Target, Type I restriction enzyme R protein N-terminal domain-containing protein, from Bacteria: MSEELLQRNLLESPGKIGIWDFYNIGATSVKTLKEYGIIRNVDYGEVEKKKIDGLIVQRKKVIAVIEYKKPSEFRTLSQQEKAIKQEIQVAKKLDSKIIIAT
Starting nanobody, the first working design: QVQLVESGGRLVQTGGSLRLSCAASGDTFSILIVGWFRQAPGKEREFVAAIFWTVDVSYYADSVAGRFTISRDNAKNTVALQMNSLKPEDTAIYYCAALGQFSPRGKFNYWGQGTQVTVSS

In silico complex, binder last:
């Protein structure tokens, strides 16, 4: 299966956690998420080109954005703060929580 | 490989309380979400509650909201389900499940063997 077809399948058939949709999609831009109707169709500005590893959505409202980190990169408070800073622009624009997965 | 072991299921009276525990072992840093599911005889398995492994974000099925609380203890690699105001309809085998970061469709891919909860009239 090509990477494009696999990505389309994941974007169209998310996992379910009750009524939450879980998109475990890897490196996918906010623009692509908007184009697929997964998040609201509004102008996200510079954030549209940013990529995220996963997200939890309820009726187009982003509950959380997910960033994957190796356990060795997320042990100290300094590493945790760095990971959060890297995602803060995206999380603010999407009005969501940040989840770092190790 | 993640292994999940549930404990705490037993017989309780209507209106009673019970705490289930789920111990995770193995490659636990690959876990994203831990959930509880239940299956009554002759019925399909249904979602009960879920919590993220690394942050305090949880979600509950409407049928248990306000009565059940899911929580985690990172130091012990455990997730608990506190069940209050139990009803006969809560009778089921309760399963702990984990959704790993490598699941290709975002499905829960690790499951425990289950623990029986029976709520008597």

The structures here come from a prediction model, and each effect on binding is read from how that model rates the interface; none of it is measured. Residues are numbered sequentially along each chain.

## Candidate 1: S30->Y and G106->L

The paired S30->Y and G106->L change is predicted to hurt binding, so the working design stays as it is. S30, in CDR1, has no steady contact with the target, and G106, in CDR3, only grazes the target's G15 and F22. Neither replacement side chain is placed with confidence. Both swaps add a lot of bulk where there was little, which may be hard to accommodate, but the pair can't tell us which one does the damage.

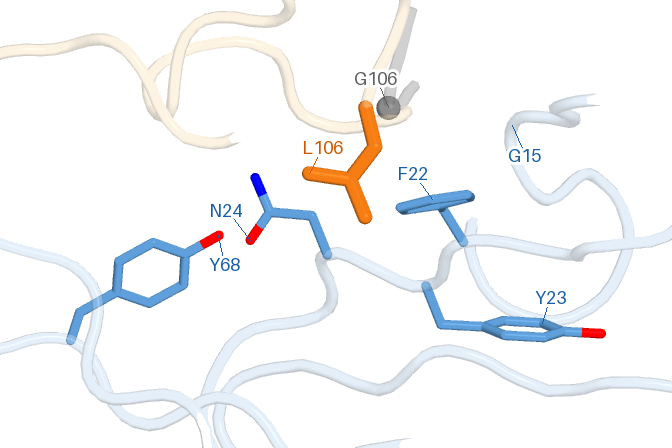
Close-up of G106->L, with the old side chain in gray, the new one in orange and the target's G15, F22, Y23, N24 and Y68 in blue. These views use one predicted model apiece and draw its polar contacts as dashes; only those that persist from model to model count as bonds in the text.

## Candidate 2: Y59->N

It is binding to the target that is assessed for the Y59->N variant, and the variant is predicted to bind more strongly than the working design, so N59 is carried forward. Y59, in CDR2, lies against the target's G18, I19 and W20, and its side chain hydrogen-bonds to the backbone of I19. N59 gives up G18 but keeps I19 and W20, and its side chain now bonds to the backbone of both I17 and I19. A small polar side chain probably suits this stretch of exposed target backbone better than a large ring. The binder's L32 loses its contact with Y68 along the way.

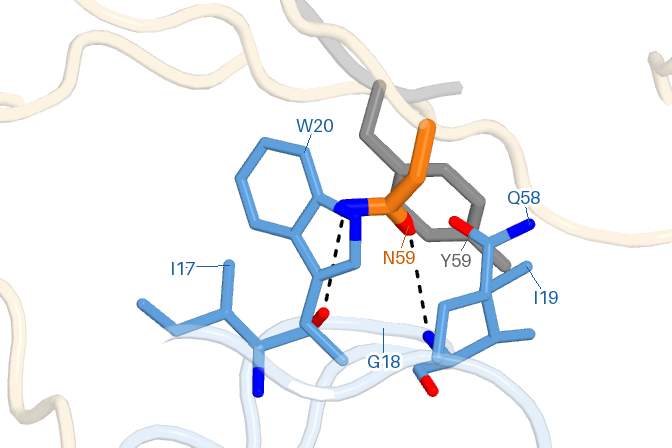
Close-up of Y59->N with the target's I17, G18, I19, W20 and Q58.

## Candidate 3: F108->I

As for F108->I, the binder ends up binding worse in the prediction, and F108 stays. This CDR3 phenylalanine sits against the target's I17; the isoleucine hardly reaches it. The binder's I33 picks up I17, W20 and I56, yet V55 loses I99, and the side chains of N59 and R105 lose their hydrogen bonds to the backbones of I17 and S13. The likely reason is size: isoleucine offers less surface than an aromatic ring, and the new I33 contacts don't make up for it.

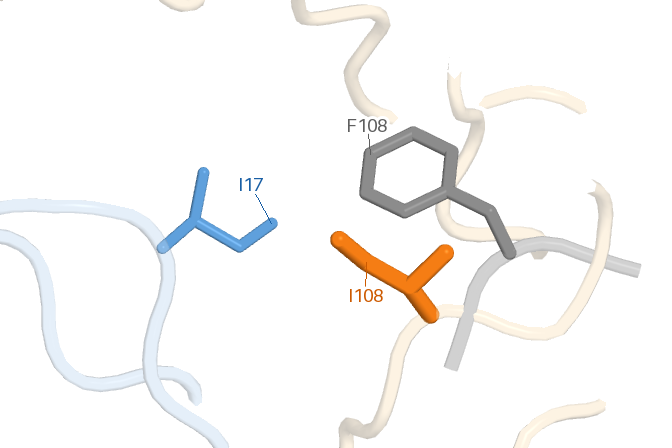
Close-up of F108->I with the target's I17.

## Candidate 4: L32->A

The L32->A change is expected to hurt binding, and the working design keeps L32. In CDR1, L32 rests against the target's F22, while A32 has no steady contact at all. Nearby, L99 also loses F22, and the backbone of Q101 loses its hydrogen bond to N24. I33 gains I17 and F102 gains Y68, without rescuing the result. Alanine is probably just too small to cover this greasy patch.

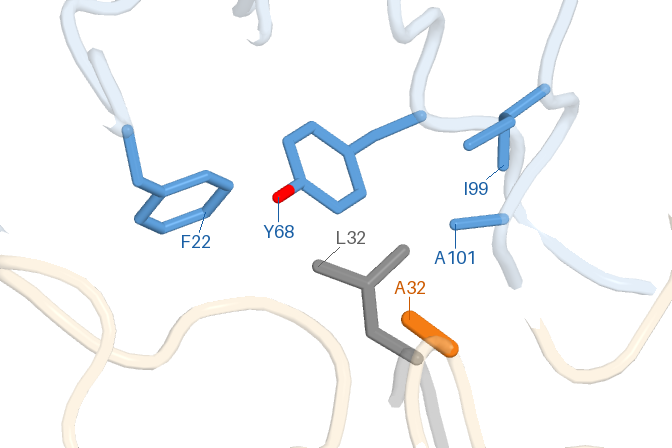
Close-up of L32->A with the target's F22, Y68, I99 and A101.

## Candidate 5: V57->I and N59->L

It is binding to the target that is assessed for the V57->I, N59->L variant, and the variant is predicted to bind less strongly than the working design, which is retained. Both positions are in CDR2. I57 keeps V57's contacts with the target's W20 and K97 and adds I99. L59 touches G18, I19 and W20, but it can't make the side-chain hydrogen bonds that N59 makes to the backbones of I17 and I19. Losing that polar pairing is a plausible cause, though the two swaps aren't separated here.

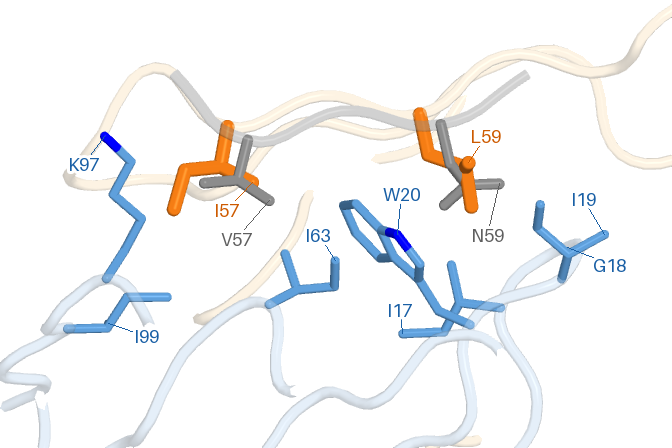
Close-up of N59->L and V57->I with the target's I17, G18, I19, W20, I63, K97 and I99.

## Candidate 6: S58->L and F108->W

As for S58->L with F108->W, the binder ends up binding about as well as before, by prediction, and the working design is unchanged. S58, in CDR2, only brushes the target's W20, and L58 does no more. W108 holds the same I17 contact as F108, which fits the idea that a large aromatic side chain is what matters there. Around them, I33 gains I17, while F47 loses I17, N59 loses its bond to the I19 backbone and L99 loses F22. Any opposing effects of the two swaps would be hidden.

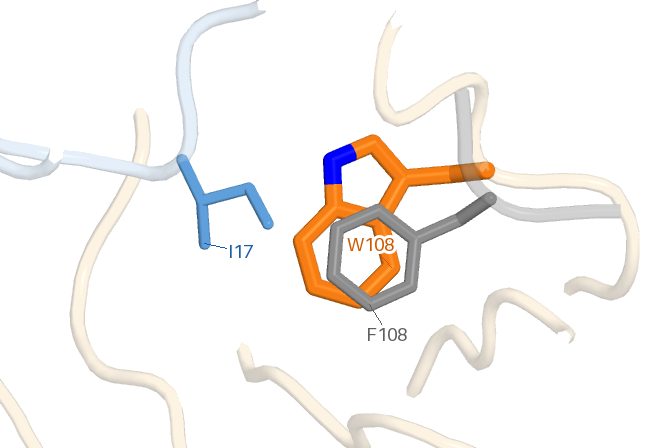
Close-up of F108->W with the target's I17.

## Candidate 7: Q101->N and G106->E

The Q101->N and G106->E change is modelled as neutral for binding, and it isn't carried forward. Both sites are in CDR3. Q101 lies against the target's Y68 and its backbone hydrogen-bonds to N24; N101 loses both and sits against the target's A101 instead. E106 settles against G15, K16 and I17, which G106 only skims, and its negative charge may be welcome beside K16. F102 also gains Y68, and the backbone of S103 gains a bond to N24. Gains and losses seem to offset each other.

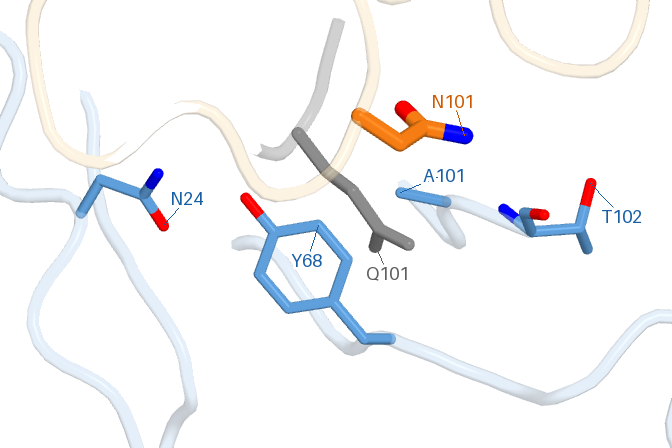
Close-up of Q101->N with the target's N24, Y68, A101 and T102.

## Candidate 8: N59->S

It is binding to the target that is assessed for the N59->S variant, and the variant is predicted to bind less strongly than the working design, so N59 stays. S59 keeps only W20. The contact with I19 goes, and so do both side-chain hydrogen bonds to the target backbone at I17 and I19. Serine is polar too, but it is shorter, and probably can't reach what asparagine reaches.

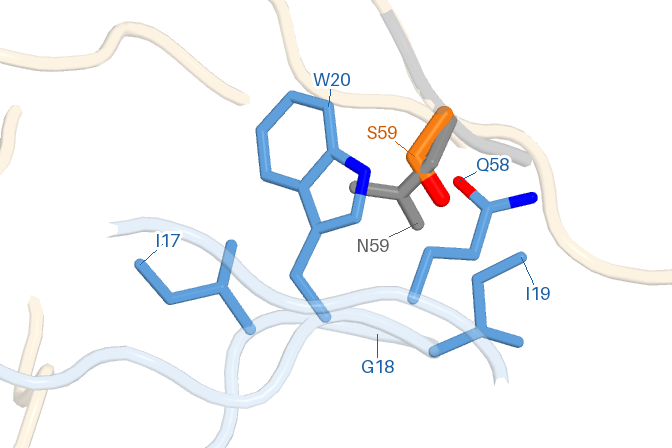
Close-up of N59->S with the target's I17, G18, I19, W20 and Q58.

## Candidate 9: F52->L

As for F52->L, the binder ends up binding better in the prediction, and L52 joins the working design. Position 52, in CDR2, touches the target's W20, I56 and I99 both before and after, so its own contacts don't explain the gain. The differences are around it: F29 forms a backbone-to-backbone hydrogen bond with T102, I33 reaches W20, and V55 trades I99 for K97. Perhaps the smaller leucine lets its neighbors settle closer.

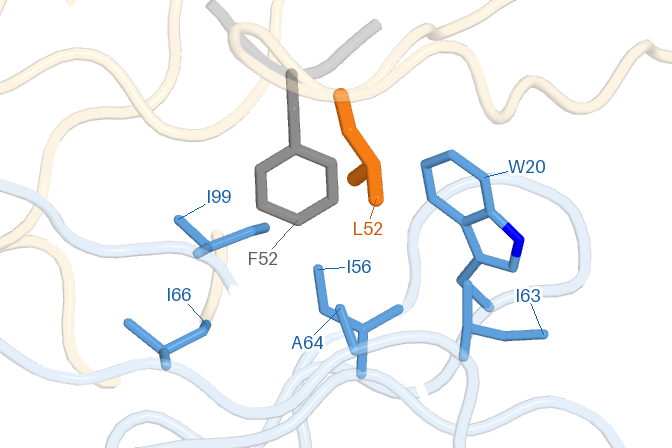
Close-up of F52->L with the target's W20, I56, I63, A64, I66 and I99.

## Candidate 10: N59->K

The N59->K change is predicted to hurt binding badly, and the working design keeps N59. The model can't place K59 with confidence, so there are no new contacts to weigh against the two backbone hydrogen bonds and the I19 and W20 contacts of N59. Lysine is longer and carries a positive charge, and either property could make it a poor fit in a spot that a short, neutral side chain fills well.

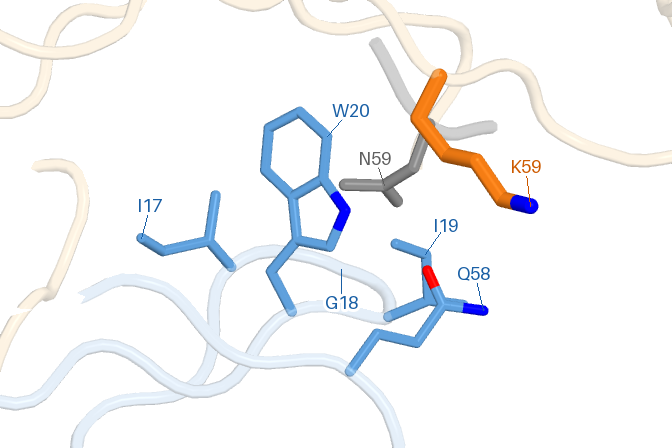
Close-up of N59->K with the target's I17, G18, I19, W20 and Q58.

## Candidate 11: S58->I

It is binding to the target that is assessed for the S58->I variant, and the variant is predicted to bind less strongly than the working design, which carries on with S58. The isoleucine grazes W20 just as the serine does, so the added greasy surface finds no new partner. Elsewhere F29 loses its backbone bond to T102 and I33 loses W20, while R105 gains L10. The extra bulk may disturb the neighbors without paying for itself.

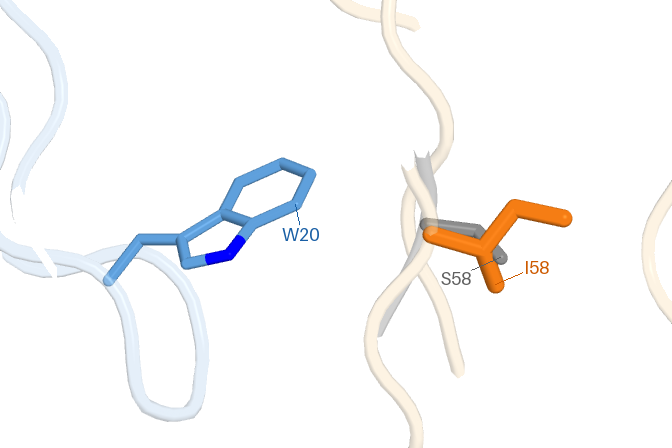
Close-up of S58->I with the target's W20.

## Candidate 12: V57->A

As for V57->A, the binder ends up binding about as well as before, according to the prediction, and V57 is kept. V57 lies against the target's I63 and K97; A57 keeps K97 and swaps I63 for W20. F29 loses its bond to T102, I33 loses W20 and L52 loses I99, yet the prediction hardly moves. The contacts don't say why, but a large side chain seems unnecessary here.

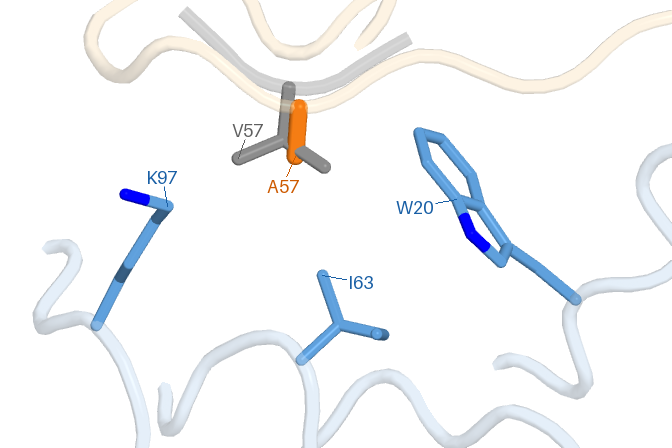
Close-up of V57->A with the target's W20, I63 and K97.

## Candidate 13: Q101->K and P104->R

The Q101->K and P104->R change is predicted to help binding, and both CDR3 swaps enter the working design. K101 keeps the backbone hydrogen bond to N24 and the contact with Y68, and adds T102. P104 scarcely meets the target's L10 and N24, whereas R104 lies against L10 and its side chain hydrogen-bonds to the backbone of N24. L32 also gains I99 and the target's A101, and I33 gains F22, while L52 loses I56. Longer, polar-tipped side chains probably reach more of the target, but the pair leaves each one's share unknown.

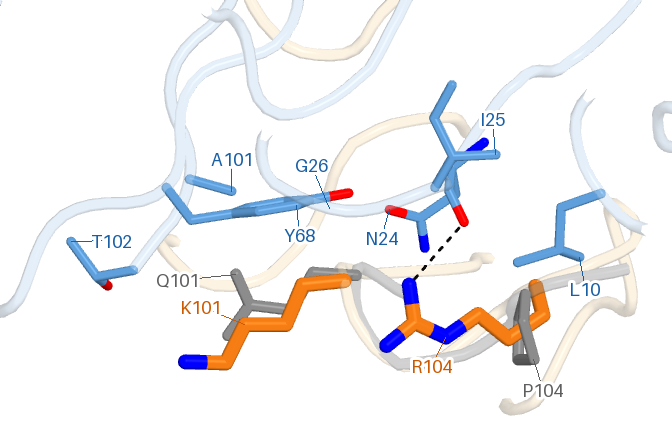
Close-up of Q101->K and P104->R with the target's L10, N24, I25, G26, Y68, A101 and T102.

## Candidate 14: S58->T and G106->I

It is binding to the target that is assessed for the S58->T, G106->I variant, and the variant is predicted to bind far less strongly than the working design, which stands. T58 still only brushes W20. I106 sits more firmly against G15 and F22 than G106 does, so the local contacts look better, not worse. F29 loses T102 and L32 loses Y68 and I99, while L52 gains I56 and V57 gains W20. Bulk at 106 may push its surroundings out of place, but the contacts don't fully account for so large a drop.

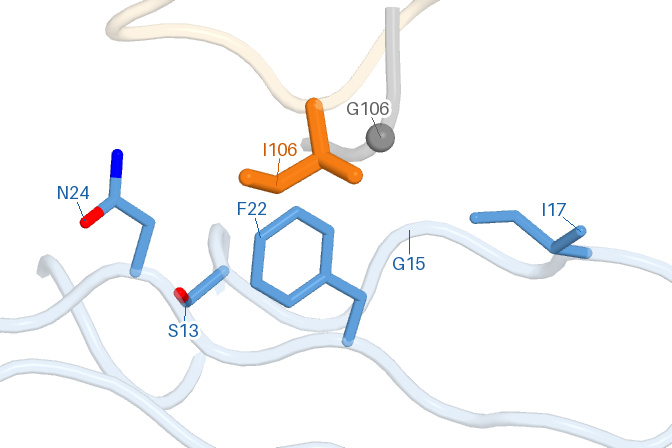
Close-up of G106->I with the target's S13, G15, I17, F22 and N24.

## Candidate 15: L32->I

As for L32->I, the binder ends up binding about as well as before, as modelled, and L32 is kept. I32 holds on to the target's F22, I66, Y68 and I99 and gives up only A101; V55 loses I99. The two side chains are equally greasy and the same size, which likely explains the tie.

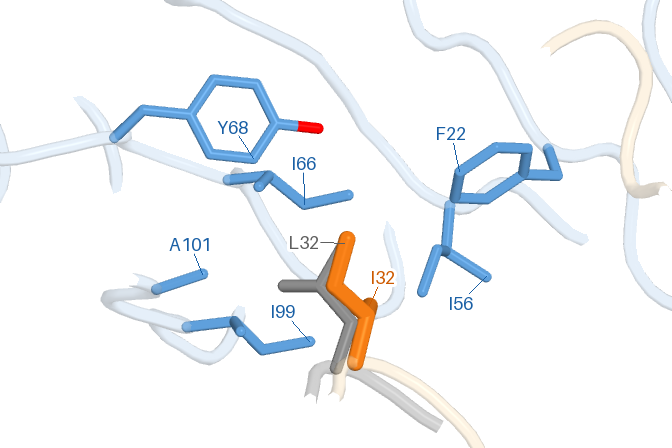
Close-up of L32->I with the target's F22, I56, I66, Y68, I99 and A101.

## Candidate 16: N59->Y

The N59->Y change is predicted to hurt binding badly, so N59 remains. This restores the starting residue in a changed background. Y59 regains G18 but loses the side-chain bond to the I17 backbone, keeping the one to I19. L32 loses I99 and A101, I33 loses W20, and V57 gains W20. The bulky ring again seems a poorer match than the compact amide.

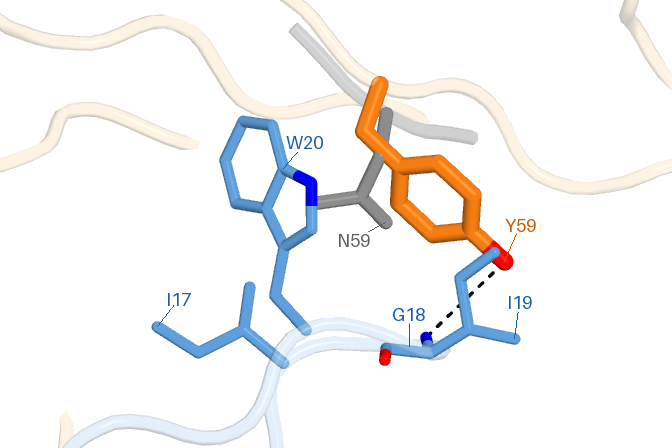
Close-up of N59->Y with the target's I17, G18, I19 and W20.

## Candidate 17: L32->Q and R104->V

It is binding to the target that is assessed for the L32->Q, R104->V variant, and the variant is predicted to bind far less strongly than the working design, which is unchanged. Q32 hydrogen-bonds to Y68 and rests against it, but loses F22, I66, I99 and A101. V104 barely meets the target, without R104's bond to the N24 backbone or its firm contact with L10. A polar group in a greasy patch and the loss of a long polar arm could each hurt; the pair doesn't divide the blame.

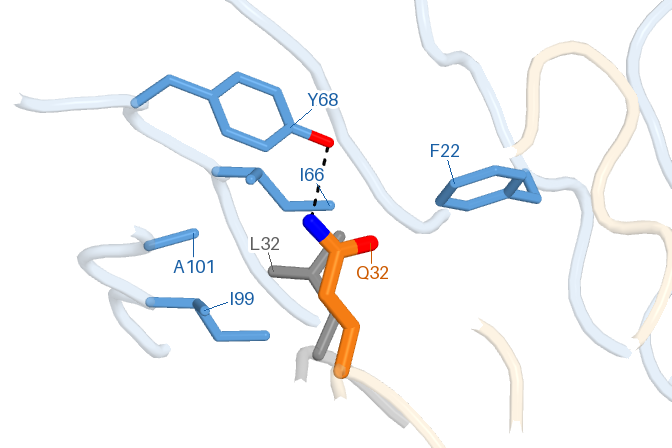
Close-up of L32->Q with the target's F22, I66, Y68, I99 and A101.

## The overall best

The best design is the one reached with Q101->K and P104->R, which also carries Y59->N and F52->L. It is predicted to bind far better than the starting nanobody.

Final design: QVQLVESGGRLVQTGGSLRLSCAASGDTFSILIVGWFRQAPGKEREFVAAILWTVDVSNYADSVAGRFTISRDNAKNTVALQMNSLKPEDTAIYYCAALGKFSRRGKFNYWGQGTQVTVSS

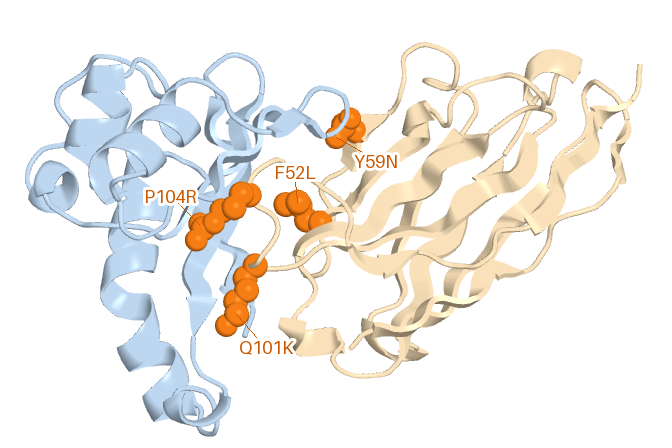
The whole final complex, with the target in pale blue, the binder in pale orange and the side chains that differ from the start as orange spheres.

## What this target wants from a binder

The predictions favor a compact amide at 59, where asparagine bonds to the target backbone at I17 and I19. Tyrosine, serine and lysine all do worse there, as does leucine, though that came with V57->I. Position 32 wants a mid-sized greasy side chain against F22, I66, Y68 and I99: leucine and isoleucine are equivalent, alanine is too small, and glutamine fell in a pair. Position 108 favors an aromatic against I17, with tryptophan seemingly tolerated and isoleucine not.

Leucine beats phenylalanine at 52, beside W20. Lysine at 101 and arginine at 104 are favored together, reaching Y68, T102, L10 and N24. Position 57 is forgiving, at least toward alanine.

The main thing to avoid is bulk that earns no contact. At 58, isoleucine hurts, and neither leucine nor threonine brought a gain in its pair. At 106, glycine is the safer choice: leucine and isoleucine both appeared in losing pairs, though glutamate appeared in a neutral one.